Substitutions in a minibinder designed against RsfS

The starting design was a helical minibinder of 67 residues, modelled across the strands and neighbouring loops and helices of the ribosomal silencing factor RsfS from Piscirickettsiaceae. All structures and binding outcomes were computed, and none was measured experimentally.

Target sequence: MELNAAIELVTKTLDDGKARDIQVIDVTGLASFTDCMVVATGTSTTHVKALGGMVEQAFKDANDPCLGAESGPQPEWMLVDHGNIVIHVMTEQARAYYSLEKLWQVKDDAPKATVDSSNV

Starting design: RRRREREERFAQLRLMIDGGLIPELDPPVQPVMEAFRRSGSEVSAIRALSFLPDAELDALAEEARRR

Predicted structure:
């Protein structure tokens, strides 16, 4: 699956699952283990797990299944690895604690806009 | 290819951790690195790599080789 198509599939899936603050982080040029990370917030550990499962299923339904998915080291953080895109779903507390956006973004003065389903 | 690039990063990560060269990050990431050390799973490796830009990992792995 092309990277932009994978980003759209993931962000739509997370939005449909009612994830909050969906953010896409481009890591090309900084890391070689993936091209892109998507970070989103779930409202509970159960919701985090469900969102991860929805992403896994979305890739499976597209006949391009992910390479792996795990909770851990804490249940507040679900990771889905699709190779060129890695998805992190976290509770609000875990997301603030790990702050992946801070590490990989040059500037963090204004957070990136969430994916908006409004049509223009 | 992505698989070959990942195998190199996984090897570097293992060298860093076996050498005791866990970087001081904000926040502390020792639990993430410990999870990879114990499990060795690819997902746990990807989780650890999410805190390590290539340049930082290259430097730490190179330091581990020189011990």
């Amino acid at each position: 699956m092309e990277l932009n198509a994978a980003i759209e599939l993931v962000t739509k899936t997370l939005d449909d699952g009612k994830a909050r603050d969906i953010q896409v982080i481009d890591v090309t040029g900084l890391a070689s283990f993936t091209d892109c990370m998507v970070v989103a917030t779930g409202t509970s550990t159960t919701h985090v797990k469900a969102l991860g499962g929805m992403v896994e299923q979305a890739f499976k339904d597209a006949n391009d299944p992910c390479l792996g998915a795990e909770s851990g080291p804490q249940p507040e953080w679900m990771l889905v690895d699709h190779g060129n895109i890695v998805i992190h779903v976290m509770t609000e507390q875990a997301r603030a604690y790990y702050s992946l956006e801070k590490l990989w973004q040059v500037k963090d003065d204004a957070p990136k806009a969430t994916v908006d389903s409004s049509n223009v | 290819r992505r698989r070959r690039e990942r195998e190199e990063r996984f090897a570097q990560l293992r060298l860093m951790i076996d050498g005791g060269l866990i970087p001081e990050l904000d926040p502390p990431v020792q639990p993430v690195m410990e999870a990879f050390r114990r499990s060795g799973s690819e997902v746990s490796a990807i989780r650890a790599l999410s805190f390590l830009p290539d340049a930082e990992l290259d430097a730490l792995a190179e330091e581990a080789r020189r011990r």

Binder helix 3 lay at the centre of the interface, with Val43, Ile46 and Arg47 around target Leu79, and Phe51 among target Trp77, Tyr98, Leu100 and Leu103. In helix 1, Arg2 and Arg6 formed salt bridges with target Asp35 and Asp81, respectively. Helix 2 rested on target Pro73, Tyr97 and Tyr98, while Asp54 in helix 4 hydrogen-bonded to a target loop at Leu30 and Ser32. Each variant was made from, and compared with, the best design so far, termed the parent.

1. The variant combining P27L, R47W and S50M ranked far worse than the starting design. In the parent, binder Pro27 lay against target Tyr97 and Tyr98, Arg47 hydrogen-bonded to the target backbone at Glu70, Gly72 and Trp77, and the Ser50 backbone bonded to target Trp104. The variant could not be placed reliably, so its contacts were unknown and no single substitution could be blamed.

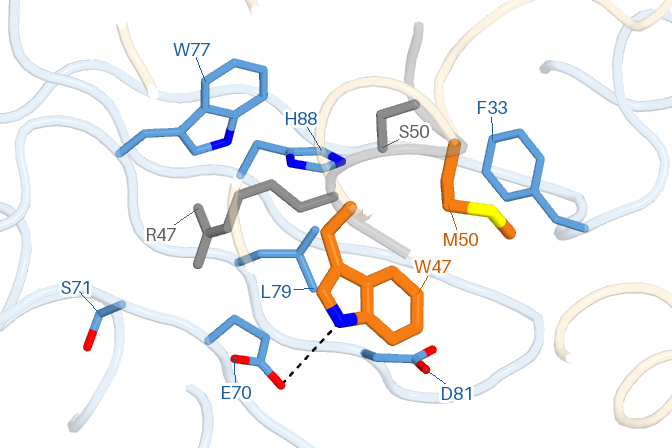
R47W and S50M, with old side chains in gray and new ones in orange, near target residues including Phe33, Trp77, Leu79 and His88 in blue. Throughout, dashed lines are the polar contacts of just the one model drawn; the text follows the consensus of the predictions, so the two can differ.

2. L52F was predicted to be beneficial and was carried forward. In the loop after binder helix 3, leucine had only grazed target Trp104, and phenylalanine made similarly marginal contact with Leu103 and Trp104. Binder Ser50 gained contact with target Leu100, while binder Asp54 lost its packing against target Leu30. The larger ring may have adjusted how the loop sat, but its own contacts explained little.

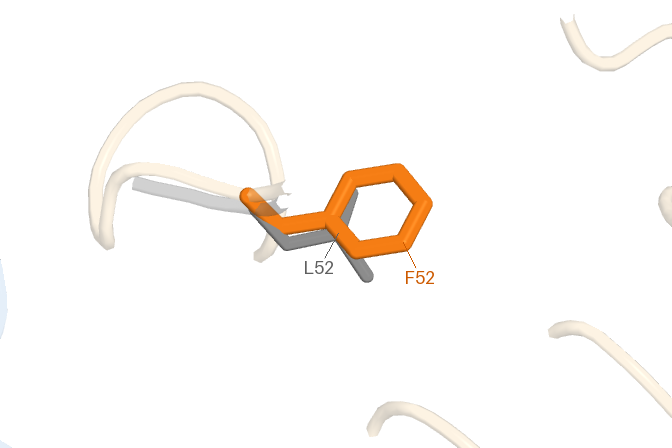
L52F, with no target residue close enough to be drawn.

3. R47W alone ranked worse than the parent. Tryptophan spread over target residues Ser71 to Pro73 and Trp77 to Leu79, but lost the arginine's hydrogen bonds to the target backbone at Glu70 and Trp77. Arginine can donate to several carbonyl groups at once, and broader packing apparently did not compensate for that ability.

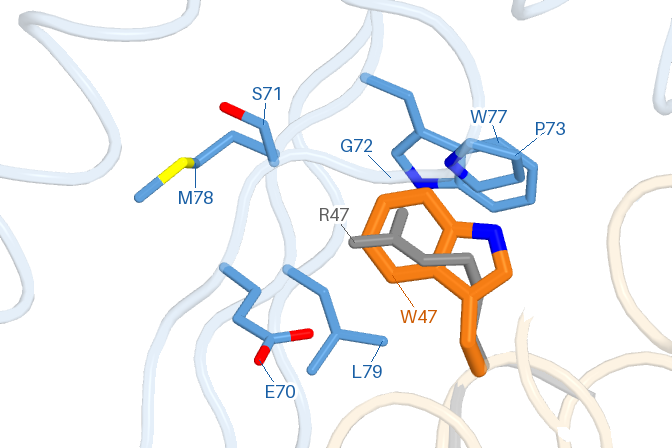
R47W beside target Glu70, Gly72, Pro73, Trp77 and Leu79.

4. Together, E8R, I46V and A55R ranked better, and this variant became the parent. Binder Val46 kept the isoleucine's contacts with target Phe33, Leu79 and Val86 and added Asp81, so the smaller branched side chain still fitted this mostly hydrophobic patch. Binder positions 8 and 55 had no stable target contact before or after. Their added positive charge may have complemented the acidic target, but the three contributions were not separated.

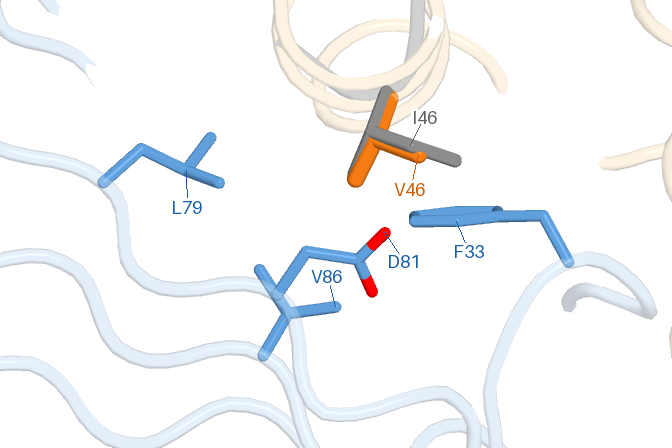
I46V among target Phe33, Leu79, Asp81 and Val86.

5. R1S was predicted to be strongly advantageous and was retained in the parent. Neither arginine nor serine at the binder's amino terminus made a lasting contact with the target, so the contacts did not explain the gain. One possibility is that serine favoured the start of helix 1 and eased repulsion within a run of arginines.

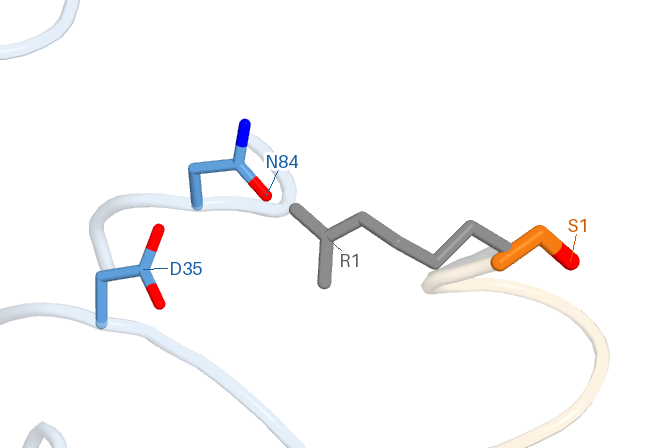
R1S with target Asp35 and Asn84.

6. R2H ranked about level with the parent and was not kept. Histidine preserved packing against target Phe33 and Thr34 and the hydrogen bond to Asn84. The salt bridge to target Asp35 became a hydrogen bond, and the bond to the Ser32 backbone disappeared, suggesting that arginine's charge and reach were dispensable here.

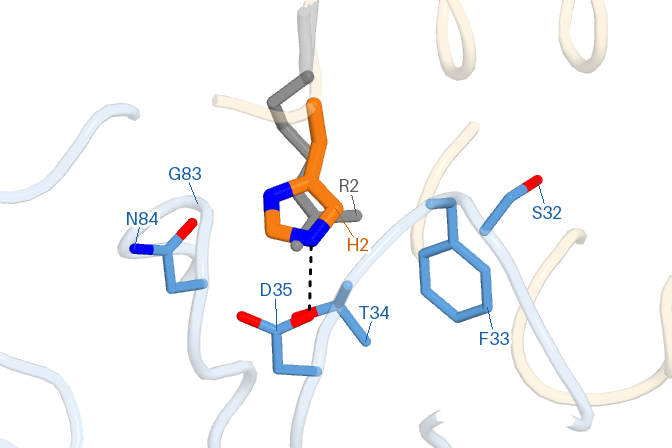
R2H near target Ser32, Phe33, Thr34, Asp35 and Asn84.

7. P28I was predicted to be neutral, leaving the parent unchanged. In this parent, Pro28 of binder helix 2 lay against target Tyr97 and Tyr98. Isoleucine covered the same rings, and binder Pro53 gained contact with target Leu103. Either nonpolar side chain appeared adequate for the tyrosine pair.

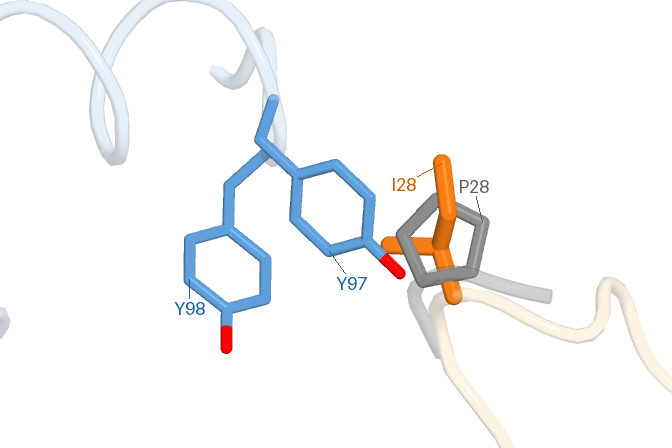
P28I against target Tyr97 and Tyr98.

8. Combining R2L, R9M and P53A left the ranking about the same, and the parent was retained. Binder Leu2 touched target Phe33 and Gly83 without any of the arginine's polar bonds, Met9 lost the hydrogen bond to target Ser32, and Ala53 stayed against target Trp104. New contacts from binder Phe51 and Glu56 to target Lys107 may have offset the losses, or the lost bonds may have contributed little.

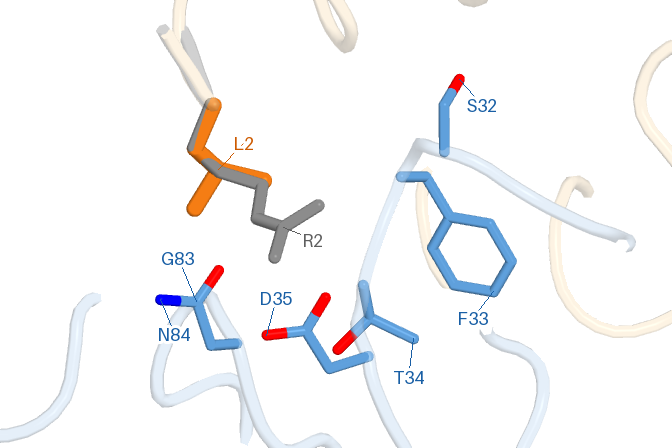
R2L near target Phe33, Asp35, Gly83 and Asn84.

9. E42K was predicted to be tolerated but offered no advantage. Binder Glu42, in helix 3, had sat near the similarly charged target Asp81. Lysine removed that apparent repulsion but found no stable partner, which suggested that the charge pairing had cost little.

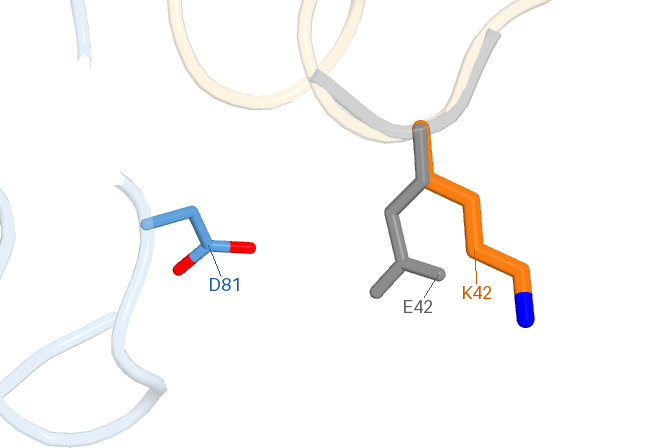
E42K with target Asp81.

10. The E5Q variant ranked neither better nor worse. In binder helix 1, glutamine still rested against target Ser32 but lacked the glutamate's hydrogen bond to it. That bond was probably minor, perhaps because binder Arg9 and Asp54 also engaged the serine.

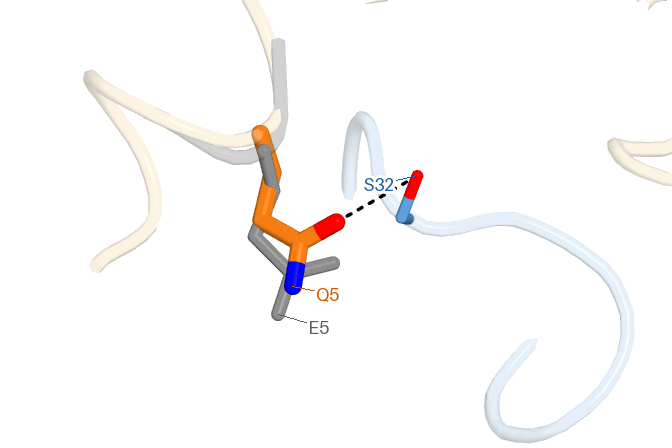
E5Q beside target Ser32.

11. For P53M, the predicted effect was neutral. Proline in this binder loop had touched only target Trp104, whereas methionine also reached Leu30 and Lys107. Binder Asp54 meanwhile lost its packing against target Leu30, so the longer side chain may partly have exchanged one contact for another.

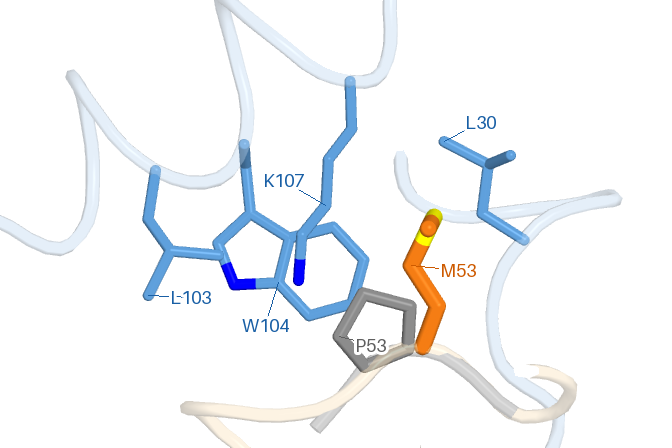
P53M among target Leu30, Leu103, Trp104 and Lys107.

12. V43R ranked on a par with the parent. Arginine kept the valine's contacts with target Gly68 to Glu70 and Leu79, reached Leu67 and formed a salt bridge with Asp81. New hydrogen bonds appeared nearby, but binder Arg6 and Val46 lost packing against target Gly83 and Asp81, respectively. The added bridge may have brought little because binder Arg6 already paired with that aspartate.

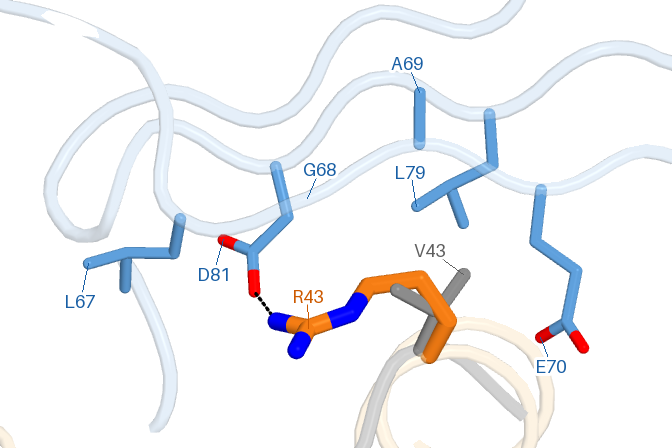
V43R over target Leu67 to Glu70, Leu79 and Asp81.

13. P31M was predicted to be tolerated, without benefit. Proline in binder helix 2 had scarcely reached target Pro73, while methionine settled against both Pro73 and Tyr97. Among other shifts, binder Arg47 lost its hydrogen bond to the target Trp77 backbone, possibly cancelling the added packing.

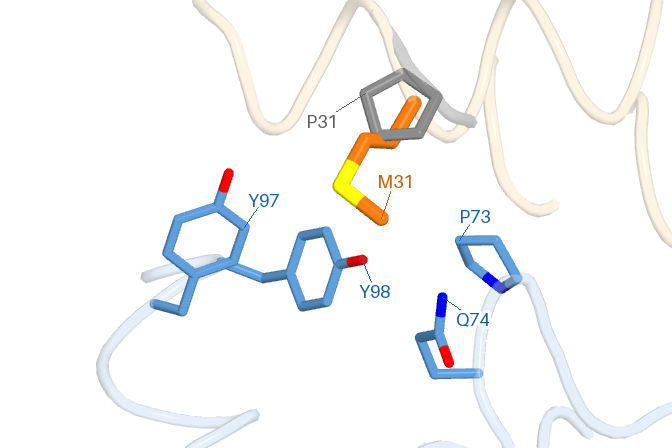
P31M near target Pro73, Gln74, Tyr97 and Tyr98.

14. The combination of V46R, F51I and P53K was predicted to be strongly deleterious. Binder Arg46 formed a salt bridge with target Asp81 but gave up the valine's contacts with Phe33 and Val86. Binder Ile51 touched only target Leu103, losing Trp77, Tyr98 and Leu100, while binder Lys53 remained against target Trp104. Loss of hydrophobic packing at positions 46 and 51 was the likeliest cause, although neither substitution was tested alone.

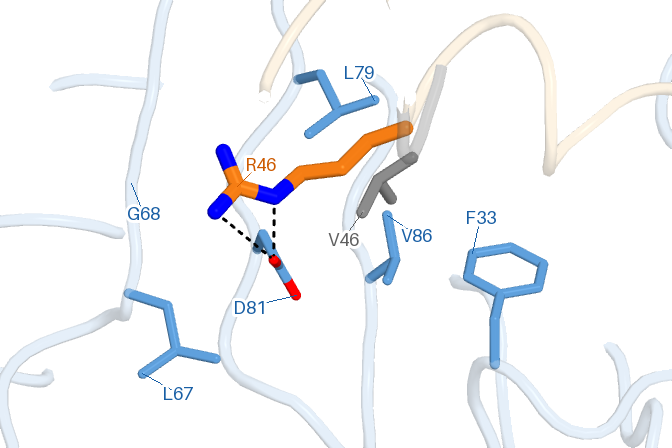
V46R with target Phe33, Leu79, Asp81 and Val86.

15. With R6E, E42D and D54Q, the design ranked far worse. Binder Glu6 put a negative charge beside target Asp81 in place of a salt bridge, and lost the hydrogen bonds to the target backbone at Phe33 and Gly83. Binder Gln54 kept only its backbone bond to target Leu30, losing its packing and its bonds to Ser32. Binder Asp42 had no stable contact. Disrupted polar anchoring at positions 6 and 54 plausibly explained the decline, but the individual effects were unresolved.

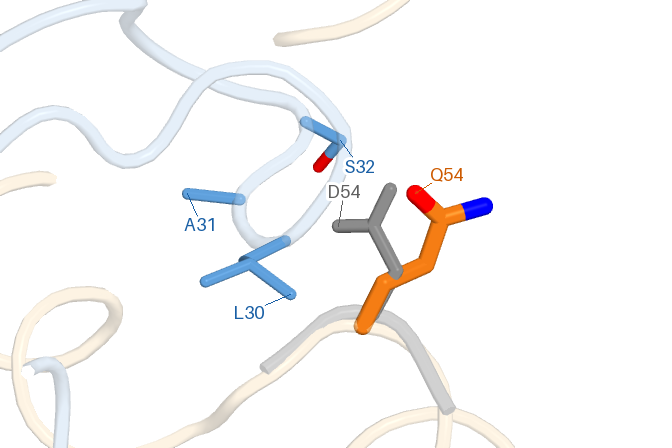
D54Q beside target Leu30, Ala31 and Ser32.

16. I22P was predicted to be damaging. This binder loop position made no persistent target contact with either side chain, so direct contacts offered no explanation. Proline may have strained the loop or removed internal packing. Small shifts did appear elsewhere, as binder Val32 gained target Trp77 and binder Asp54 lost packing against target Leu30.

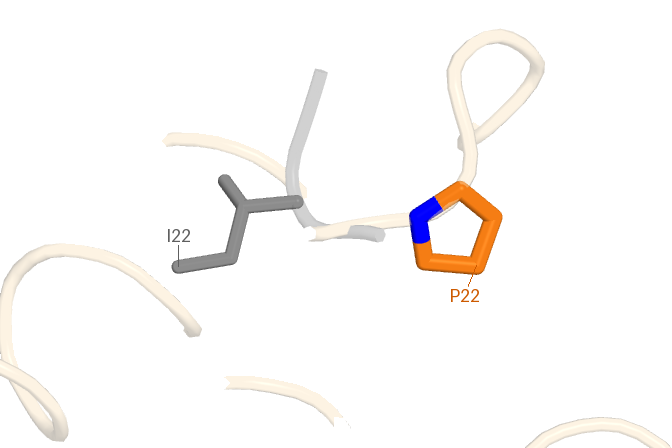
I22P, with the old binder overlaid on the new pose and no target residue close enough to be drawn.

17. The single substitution S50I ranked far worse. Isoleucine kept the serine's backbone hydrogen bond to target Trp104 and added contacts with target Phe33, Met37, Trp77, His88 and Leu100. However, binder Pro27 replaced Pro28 against the target tyrosines, and binder Val43 lost target Gly68. The branched side chain may have crowded the centre of the interface and shifted the binder. The result for variant 1, which included a bulky methionine here, was consistent with that reading.

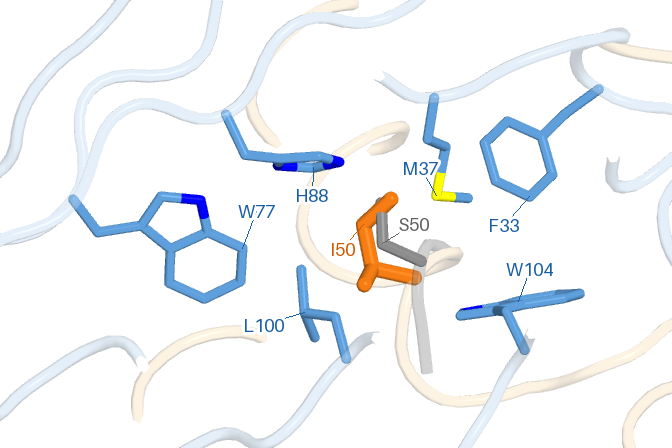
S50I among target Phe33, Met37, Trp77, His88, Leu100 and Trp104.

18. P28M made no appreciable difference to the ranking. Methionine lay against target Tyr97 and Tyr98, as proline and isoleucine had, suggesting that this surface accepted nonpolar side chains of varied shape. Binder Pro53 again gained target Leu103, while binder Glu5 lost its hydrogen bond to target Ser32.

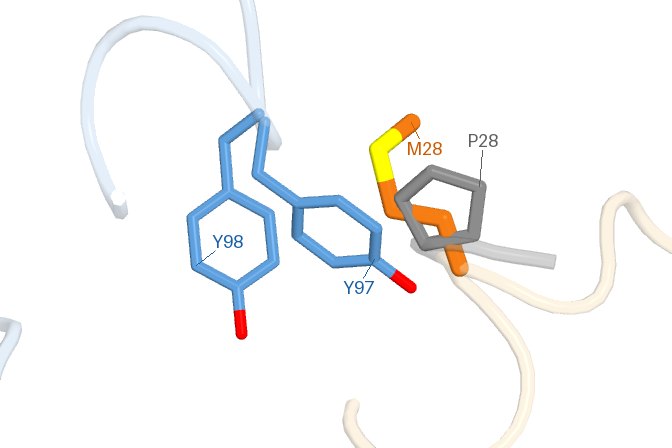
P28M against target Tyr97 and Tyr98.

19. E42P was predicted to be neutral. Proline removed the negative charge near target Asp81 and made no stable contact of its own, and the hydrogen bond from binder Glu5 to target Ser32 was lost. As with lysine, relieving the apparent repulsion seemed to matter little.

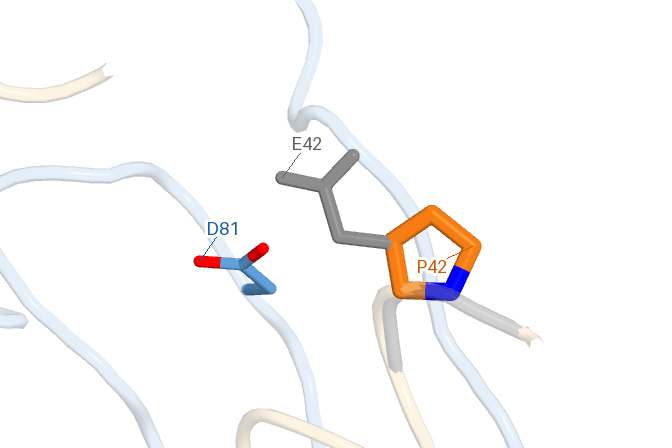
E42P with target Asp81.

The best design was variant 5, which carried R1S, E8R, I46V, L52F and A55R. It ranked far better than the starting design, and its interface was predicted with confidence.

Final design: SRRRERERRFAQLRLMIDGGLIPELDPPVQPVMEAFRRSGSEVSAVRALSFFPDRELDALAEEARRR

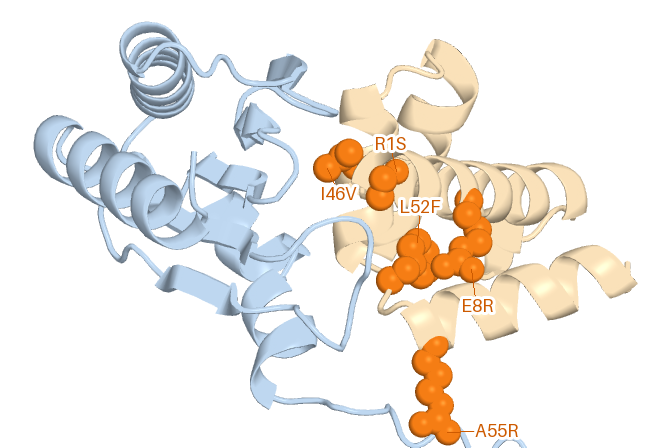
The final complex, with the target in pale blue, the binder in pale orange and side chains that differ from the start as orange spheres.

Overall, the predictions favoured a binder with a closely fitted helix 3. That meant a compact hydrophobic residue at position 46 against target Phe33, Leu79 and Val86, a small serine at 50, and phenylalanine at 51 among target Trp77, Tyr98, Leu100 and Leu103. Around this core they favoured three polar anchors: binder Arg47 on the target backbone, binder Arg6 at target Asp81 and binder Asp54 at target Ser32. Single substitutions supported the preferences at 47 and 50, whereas those at 6, 46, 51 and 54 were inferred from combined changes. Serine at binder position 1 and phenylalanine at 52 were also favoured, despite little or no target contact.

Binder positions 2, 5, 9, 28, 31, 42, 43 and 53 each accepted at least one alternative without a predicted gain, even where contacts were added. The predictions disfavoured bulk at 50, tryptophan at 47 and proline at 22, along with variants that stripped hydrophobic packing from helix 3 or combined an acidic residue at 6 with loss of Asp54.